# Tuning a nanobody against RNA 2',3'-cyclic phosphodiesterase

The target is RNA 2',3'-cyclic phosphodiesterase from a Lachnospiraceae bacterium.

Target sequence: MRLFIAIELIDRVKDELSMIQKRIKLQGMKGNFTVRENMHLTLAFIGEYSDPEQVSDVLNDVVYDPMKIALDGFGCFKDLYWIGIKEDKGLIENVKRIRKALSDNDIPFDRKKFVPHITLVRNMEYDKNLPSDCPFPAAMDVEYISLMRSDRGKSGMIYTPIAEYVI

Starting nanobody, numbered sequentially along the chain: QVQLVESGGGLVQAGGSLRLSCAASGFTNPLNNARWYRQAPGKEREWVAAISLSSGATYYADSVKGRFTISRDNAKNTVYLQMNSLKPEDTAVYYCNVVARVTIIRQRQYWGQGTQVTVSA

Co-folded model of the target and the binder:
């Protein structure tokens, strides 16, 4: 089972992200645009793992600090266009706690530096300067962290929450 | 019927100490963690401290580090907040909050009704 830990976004934030996607499409950006239901903020990526119940029990014991998600800026990783998140102390601390809990229980995860972002386009094709327009700051208080499974469906990736943890 | 009852609040002079208690009853599943929040008049509720009820690991807001200590007595199903070196800015209603796993896939938080702490200059 392919697993990751994420914050699911409220409709107001997804509406803002969809408007950004519409604008960059009109400006000529091409690629695989993230469907609305798949928009999320990844906290930790586990990948293929045989025991999702172990992961769920480990995350159930973590104490989470309050977090706020506020859209701030944009960037890319090679051909992946994303919207950034304003630095938030609780978000950074919770990612550290999640990583420590996974490591203490020998659960492998992606150890790259945490750069909080919401991916809007994969396999981006764009021959101009990246769009710099982020016209509407949207924010949310986080109520839950989710353990997600990732499956490949006929028309793209399917992300399913399999457990939730209260902030 | 789930219930959280805070006690131990009161009036104390600056530099003094108080110990808050939160007694939990009616829970059918083990509690995962407990927290203290506080709310001063005209301000938003703020997180103060948390404890893992399984591991005993503790966490504090910067404004209270070194002055407040959260602890537990699992046999009494009770959480404590020892507040030392109190300042007038610590004046607030203090709320107990607990997190429990209510299903295999879901946690829920529960709130007490609060206890008043007043710190006079």
């Amino acid at each position: 089972m392919r697993l990751f830990i994420a914050i699911e976004l409220i409709d107001r934030v997804k509406d803002e992200l969809s408007m950004i996607q519409k604008r960059i499409k009109l400006q000529g950006m091409k690629g695989n645009f993230t469907v609305r239901e798949n928009m999320h903020l990844t906290l930790a990526f586990i990948g293929e793992y045989s025991d999702p119940e172990q992961v769920s029990d480990v995350l159930n014991d973590v104490v989470y600090d309050p977090m706020k998600i506020a859209l701030d800026g944009f960037g890319c990783f090679k051909d992946l266009y994303w919207i950034g998140i304003k630095e938030d102390k609780g978000l950074i601390e919770n990612v550290k706690r999640i990583r420590k809990a996974l490591s203490d229980n020998d659960i492998p995860f992606d150890r790259k530096k945490f750069v909080p972002h919401i991916t809007l386009v994969r396999n981006m094709e764009y021959d101009k300067n990246l769009p710099s327009d982020c016209p509407f700051p949207a924010a949310m208080d986080v109520e839950y962290i989710s353990l997600m499974r990732s499956d490949r469906g006929k028309s793209g990736m399917i992300y399913t929450p399999i457990a939730e943890y209260v902030i | 019927q789930v219930q959280l009852v805070e006690s131990g609040g009161g009036l104390v002079q600056a530099g003094g100490s108080l110990r808050l208690s939160c007694a939990a009853s009616g829970f059918t599943n083990p509690l995962n963690n407990a927290r203290w929040y506080r709310q001063a008049p005209g301000k938003e509720r703020e997180w103060v401290a948390a404890i893992s009820l399984s591991s005993g690991a503790t966490y504090y807001a910067d404004s209270v580090k070194g002055r407040f200590t959260i602890s537990r007595d699992n046999a009494k199903n009770t959480v404590y907040l020892q507040m030392n070196s109190l300042k007038p800015e610590d004046t607030a209603v203090y709320y107990c909050n607990v997190v429990a796993r209510v299903t295999i896939i879901r946690q829920r938080q529960y709130w007490g009704q609060g206890t008043q702490v007043t710190v006079s200059a």

Every structure and outcome here comes from computation, so stronger and weaker refer to predictions, not measured affinities.

## CDR2 and CDR3 side chains

The first variant puts tryptophan in place of Tyr59, a CDR2 residue that rests against the target's Val63 and Arg97. It is expected to be a much weaker binder than the starting design, which remains the reference. No reliable binding arrangement emerges, perhaps because the larger indole ring lacks room here.

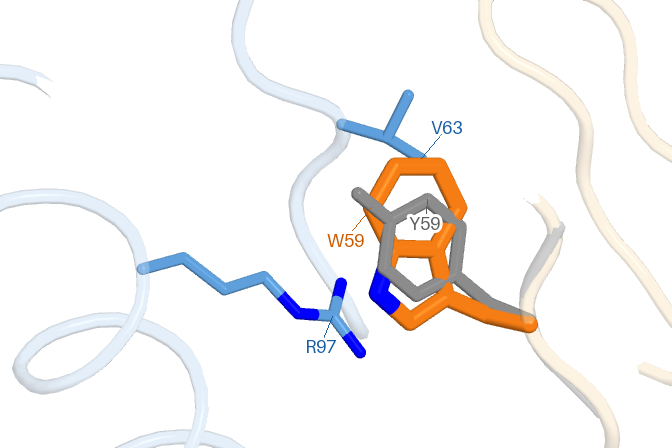
Tryptophan in place of Tyr59, overlaid on the reference pose near the target's Val63 and Arg97, with the old side chain gray, the new one orange and target residues blue. Dashes in these pictures mark polar contacts in a single prediction; the discussion ignores those that don't recur across predictions.

Next comes tyrosine in place of Gln107 in CDR3. The glutamine hydrogen-bonds to the target's Asn60 and the backbone of Val166, and lies against Tyr165 and Val166. A far weaker binder is expected. The complex cannot be modelled with confidence, and a rigid ring probably cannot reproduce the bonds of a slim, flexible amide.

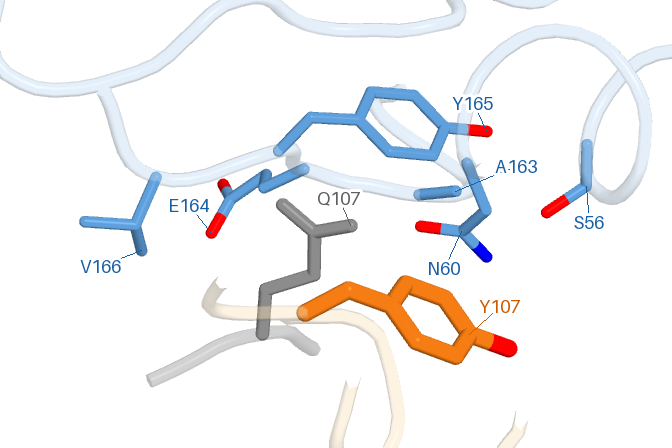
Tyrosine in place of Gln107, with the target's Asn60, Tyr165 and Val166.

Back in CDR2, glutamine goes in place of Ser52, which only grazes the target's Asp61 and Val63. This variant is expected to bind about as well as the reference, which stands. Gln52 leans on both residues and hydrogen-bonds to the Asp61 backbone. Other bonds appear too, but the binder's Asn32 loses its bond to the target's Asn60 backbone and its Trp47 leaves the target's Asp65, so gains and losses may cancel.

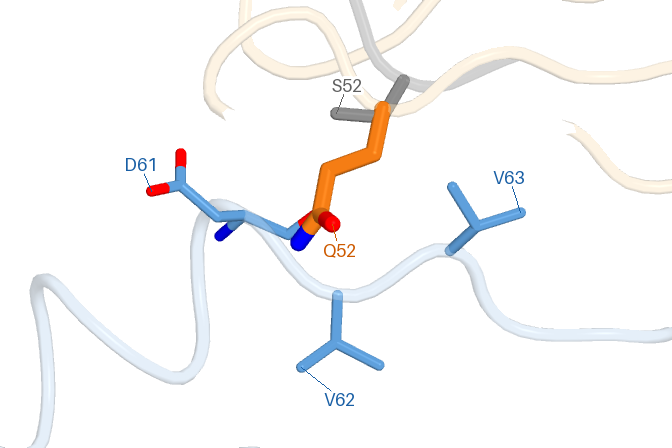
Glutamine in place of Ser52, beside the target's Asp61, Val62 and Val63.

Isoleucine in place of Arg101 changes a CDR3 residue that forms a salt bridge with the target's Asp57 and hydrogen-bonds to Ser56 and Asn60. The expectation is a much weaker binder, with no dependable pose. A short hydrocarbon offers neither charge nor hydrogen bonds, which likely makes it a poor partner for this polar patch.

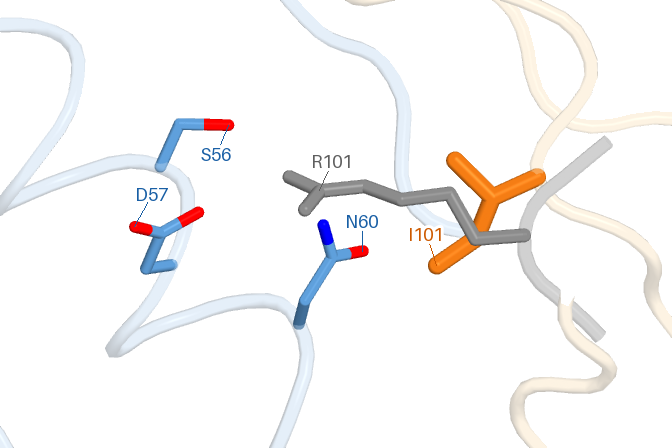
Isoleucine in place of Arg101, facing the target's Ser56, Asp57 and Asn60.

Another variant has glutamate in place of Gln107, the residue linking the target's Asn60 and Val166. It is expected to be a far weaker binder, and its placement on the target is uncertain. Glutamate has nearly the same shape but cannot donate hydrogen bonds, and it brings negative charge near the target's Glu164. Either could be responsible.

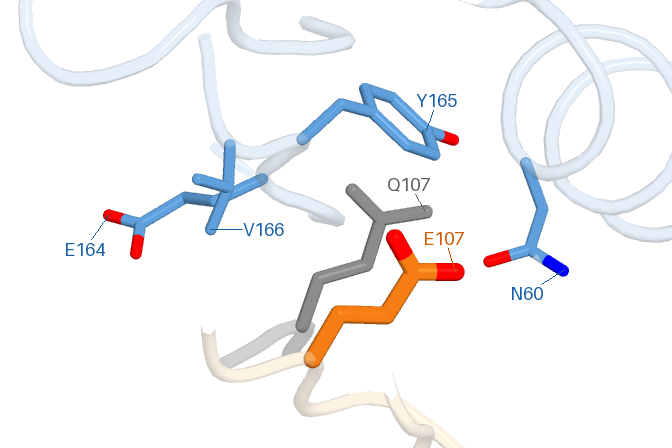
Glutamate in place of Gln107, overlaid on the reference pose with the target's Asn60, Glu164, Tyr165 and Val166.

## Around the target's Asn60, Asp61 and Val63

Alanine in place of Ser54 removes a hydroxyl from a CDR2 residue that just brushes the target's Asp61. This one is expected to be a weaker binder. Ala54 makes similarly faint contact, while the binder's Arg101 stops packing on the target's Asn60 and its Gln109 gains a bond to the target's Ile167 backbone. A polar group may suit the neighboring carboxylate better, though the contacts give no clear explanation.

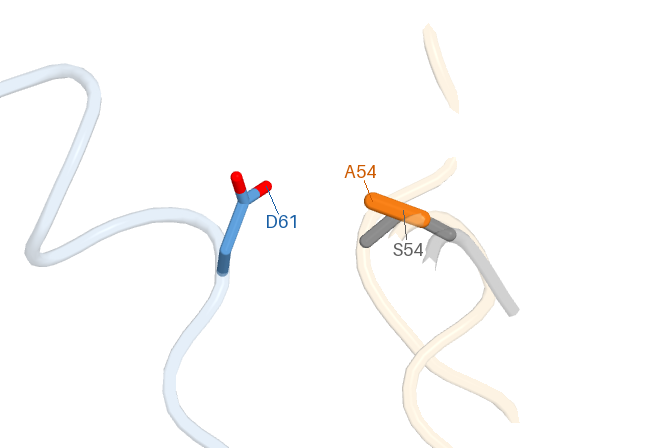
Alanine in place of Ser54, next to the target's Asp61.

In CDR1, aspartate goes in place of Asn33, which sits against the target's Val63. A much weaker binder is expected, and no convincing complex forms in the model. Burying a carboxylate against a hydrophobic side chain is costly, and the target's nearby acidic residues may add repulsion.

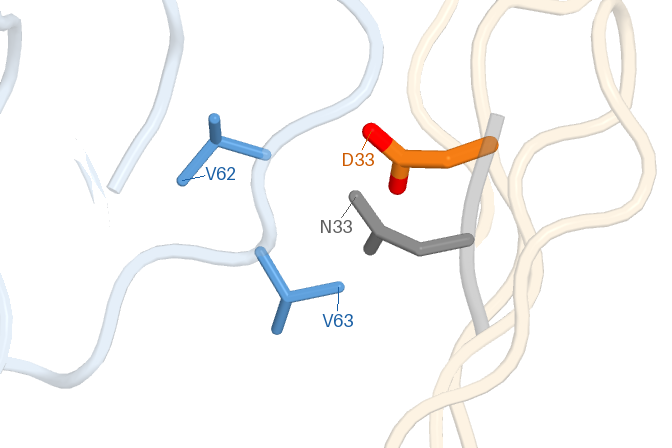
Aspartate in place of Asn33, near the target's Val62 and Val63.

Asparagine in place of Ser52 revisits the light contact with the target's Asp61 and Val63. The variant is expected to be a stronger binder and becomes the reference. Asn52 hydrogen-bonds to the Asp61 backbone and packs against Val63. Elsewhere, the binder's Arg101 settles against the target's Asp57, although its Trp47 leaves the target's Asp65 and its Lys65 approaches the like-charged target Lys89. Glutamine made the same backbone bond without benefit, so the shorter amide may fit with less disturbance to its neighbors.

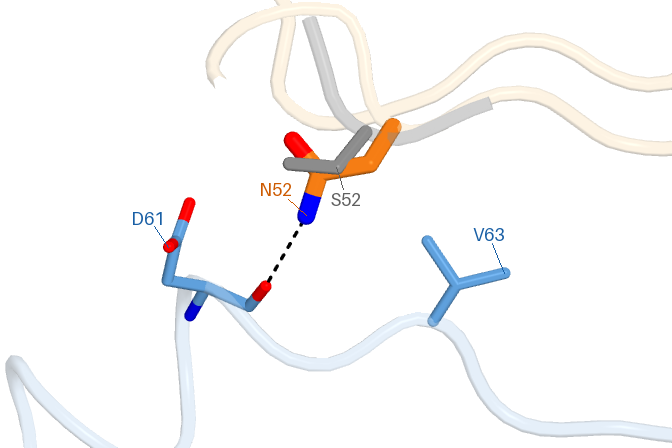
Asparagine in place of Ser52, with the target's Asp61 and Val63.

With Asn52 carried forward, histidine goes in place of Arg101, which now bonds to the target's Ser56, pairs with Asp57 and packs on both Asp57 and Asn60. It is expected to be a far weaker binder. The pose is unresolved, plausibly because histidine, though polar, is shorter and mostly uncharged at neutral pH.

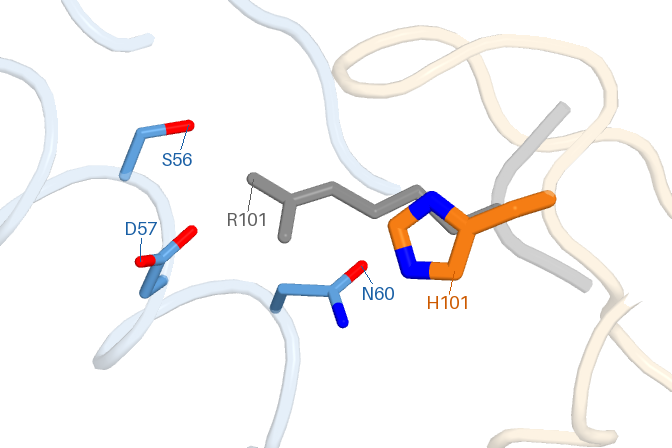
Histidine in place of Arg101, overlaid on the reference pose by the target's Ser56, Asp57 and Asn60.

Leucine in place of Ile51 alters a CDR2 residue with only glancing contact to the target's Val63. The expected result is a weaker binder. Leu51 has no consistent target contact, and the easing of the close approach between the binder's Lys65 and the target's Lys89 does not rescue it. The contacts explain little, but isoleucine's branching may help hold CDR2 in shape.

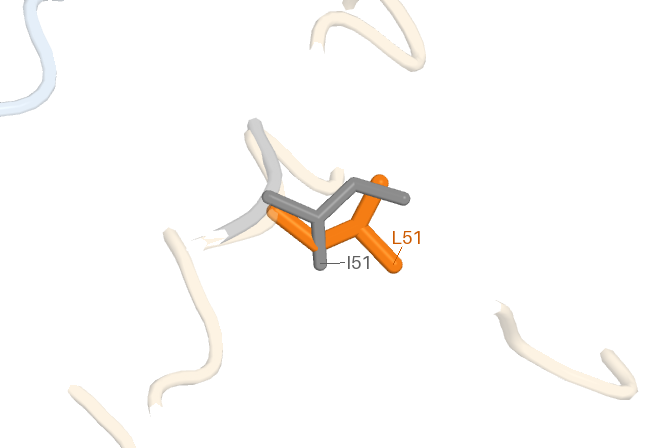
Leucine in place of Ile51, with no target residue close enough to be drawn.

Phenylalanine in place of Arg101 presents an aromatic ring where arginine meets the target's Ser56, Asp57 and Asn60. This variant is expected to be a much weaker binder, again without a trustworthy pose. Taken with isoleucine and histidine, it suggests that bulk cannot replace arginine's combination of reach, charge and hydrogen-bond donors.

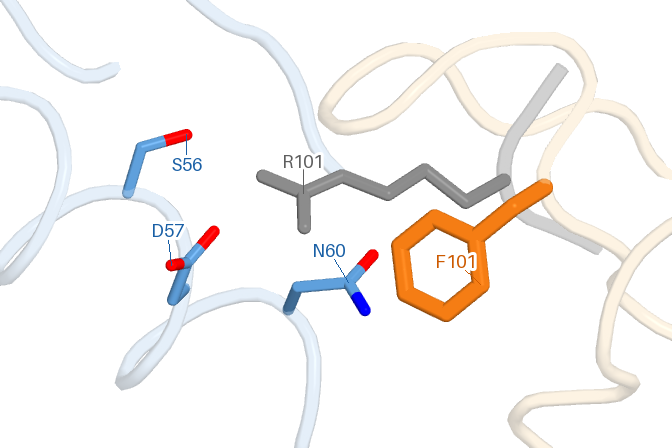
Phenylalanine in place of Arg101, overlaid on the reference pose by the target's Ser56, Asp57 and Asn60.

## The CDR3 tip and CDR1

Leucine goes in place of Ile104, a CDR3 residue resting on the target's Glu53. Binding is expected to be essentially unchanged, so the reference stays. Leu104 only skims Glu53 and Ser56. The binder's Arg101 loses its packing on the target's Asp57, while its Lys65 moves away from the target's Lys89. Close packing at position 104 seems to matter little.

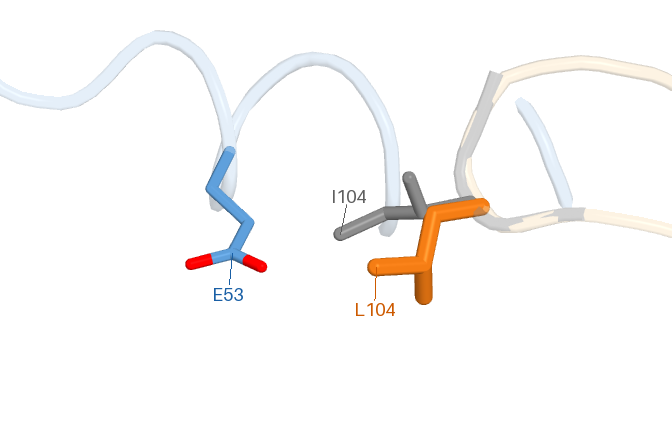
Leucine in place of Ile104, beside the target's Glu53.

Alanine in place of Asn32 trims a CDR1 residue that hydrogen-bonds to both the side chain and the backbone of the target's Asn60. A far weaker binder is expected, with no settled position on the target. A methyl group cannot make those bonds, which may matter in this reference, and the asparagine could also help shape its own loop.

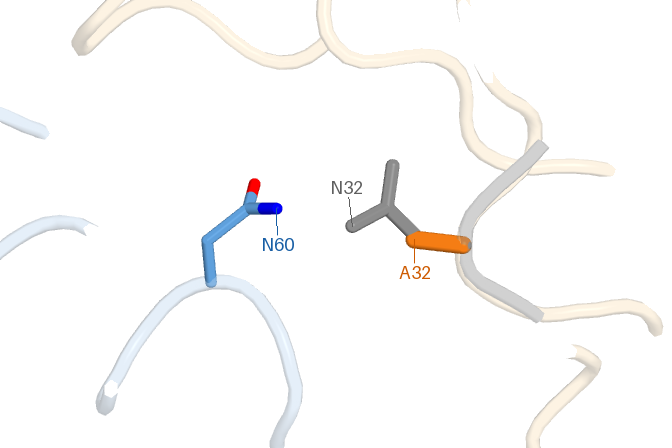
Alanine in place of Asn32, overlaid on the reference pose near the target's Asn60.

The next substitution is alanine in place of Ile105 in CDR3. The isoleucine lies against Ile162 and Ala163 on a target strand, and its backbone hydrogen-bonds to that of Glu164. This variant is expected to be a stronger binder, and it takes over as the reference. Ala105 keeps the backbone bond and the Ala163 contact but no longer reaches Ile162. The backbone pairing is probably what counts, and a smaller side chain may let it form more comfortably.

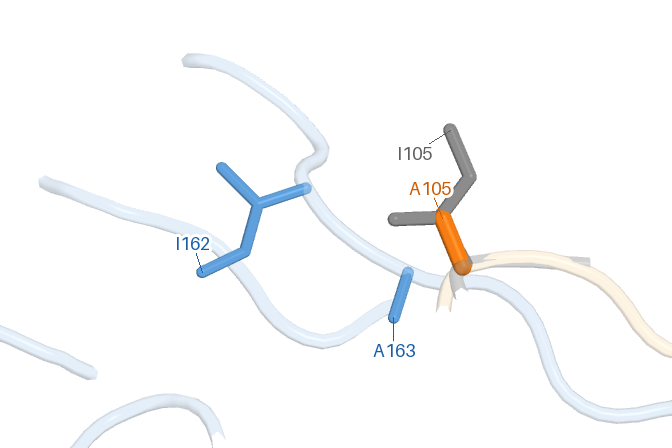
Alanine in place of Ile105, with the target's Ile162 and Ala163.

## The target's Val63 loop

On the design carrying Asn52 and Ala105, serine goes in place of Tyr59, whose ring rests on the target's Val63 and Arg97. The result is expected to be a stronger binder and becomes the new reference. Ser59 still touches Val63 and now hydrogen-bonds to the target's Asp65 and Arg97.

The change spreads beyond that position. The binder's Asn52 gains bonds to the target backbone at Asn60 and Val62, while its Asn32 and Asn33 lose their contacts with the target's Asn60 and Val63, respectively. Given the earlier tryptophan result, a likely reading is that this spot is cramped and a small polar residue lets CDR2 sit closer.

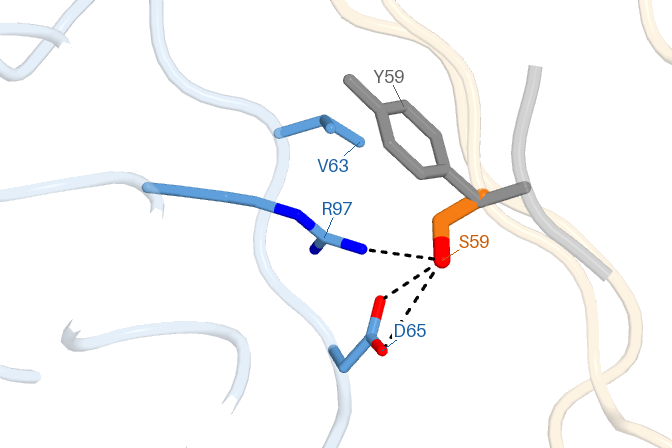
Serine in place of Tyr59, among the target's Val63, Asp65 and Arg97.

## The target's C-terminal strand and Asp61

With Ser59 retained, histidine goes in place of Arg106, a CDR3 residue that lies along the target's Glu164 and forms a salt bridge with it. The variant is expected to be neither stronger nor weaker, and arginine stays. His106 packs on Glu164 and hydrogen-bonds to it, and the backbone of the binder's Gln107 adds a bond to the same residue. These may make up for the lost charge pair.

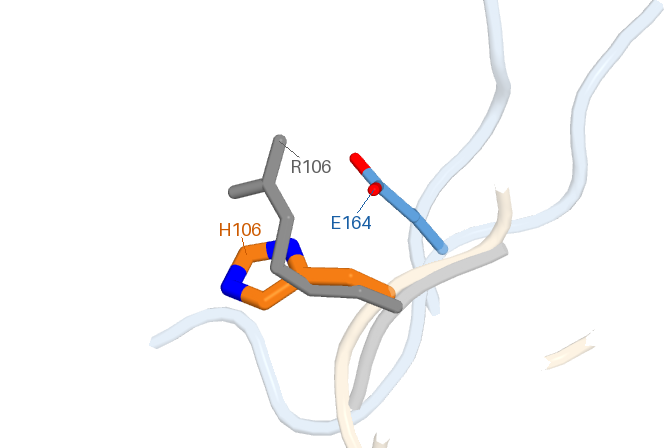
Histidine in place of Arg106, against the target's Glu164.

Histidine in place of Gln109 changes a CDR3 residue that leans on the target's Val166. It is expected to be a weaker binder. His109 nevertheless keeps that contact and bonds to the backbone of the target's Ile167, and the binder's Asn32 and Arg35 gain contacts as well. The contacts do not account for the decline, a reminder that more of them need not mean a better design.

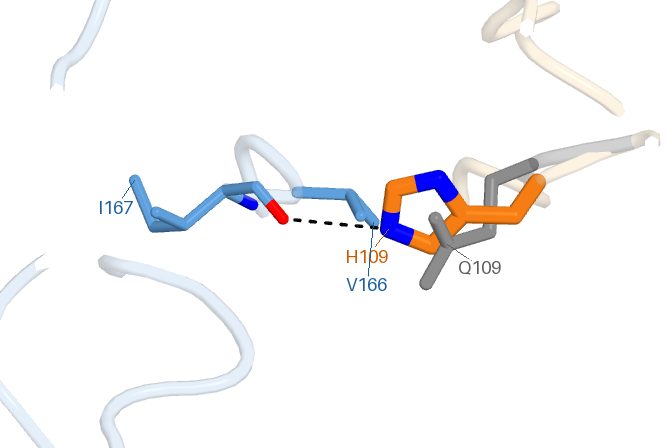
Histidine in place of Gln109, near the target's Val166 and Ile167.

Aspartate goes in place of Ser54, which in this reference hydrogen-bonds to the target's Asp61. About the same binding strength is expected, and the reference keeps its serine. Asp54 packs against Asp61, bringing like charges together. The contacts do not show why this is tolerated, although water may screen the charges if the site is exposed.

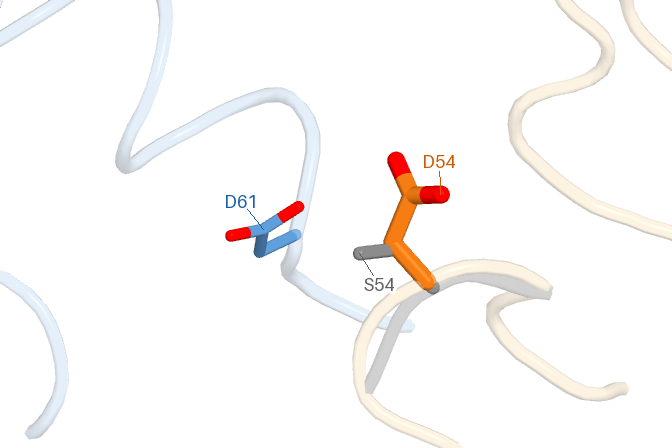
Aspartate in place of Ser54, next to the target's Asp61.

## What this target wants from a binder

The best design carries asparagine in place of Ser52, alanine in place of Ile105 and serine in place of Tyr59. Its interface is modelled with confidence, and it is expected to be a much stronger binder than the starting nanobody.

Its sequence: QVQLVESGGGLVQAGGSLRLSCAASGFTNPLNNARWYRQAPGKEREWVAAINLSSGATSYADSVKGRFTISRDNAKNTVYLQMNSLKPEDTAVYYCNVVARVTIARQRQYWGQGTQVTVSA

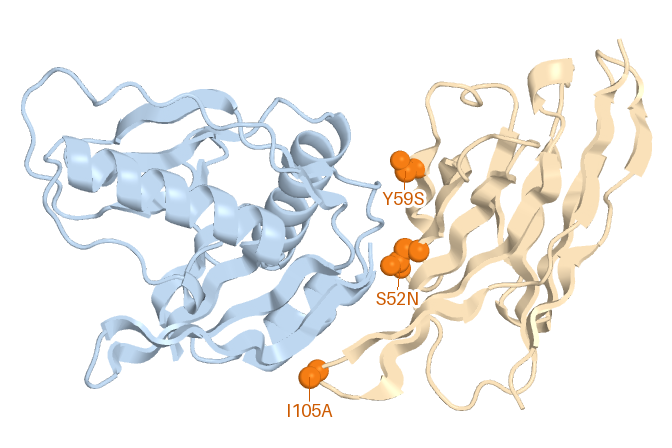
The whole final complex, with the target pale blue, the binder pale orange and the side chains that differ from the start as orange spheres.

Along the target's stretch from Asn60 to Asp65, the predictions favor compact polar side chains in CDR2. Asparagine at binder position 52 bonds to the target backbone from Asn60 to Val62. Serine at 59 touches the target's Val63 while bonding to Asp65 and Arg97, and position 54 does better with serine than alanine. The binder's framework flanks these contacts, with Trp47 on the target's Pro66, Asp62 paired with the target's Lys89, and Arg35 bonded to the target's Ile167 backbone.

Along the target's C-terminal strand, the predictions favor CDR3 backbone pairing with Glu164, helped by a small residue at binder position 105. Position 106 accepts arginine or histidine, and glutamine is preferred at 107 and 109, both against the target's Val166. Arginine at 101 outperforms every replacement tried. In the best design it bonds to the target's Asn60 and Glu164 backbone instead of pairing with Asp57, so its reach and donors may matter more than any particular salt bridge.

The predictions argue against a larger ring at binder position 59, tyrosine or glutamate at 107, histidine at 109 and leucine at 51. They also disfavor alanine at 32 and aspartate at 33, though both were tried while CDR1 still made the contacts it later gave up. Overall, they favor well-placed hydrogen bonds, especially to the target's backbone, over added bulk.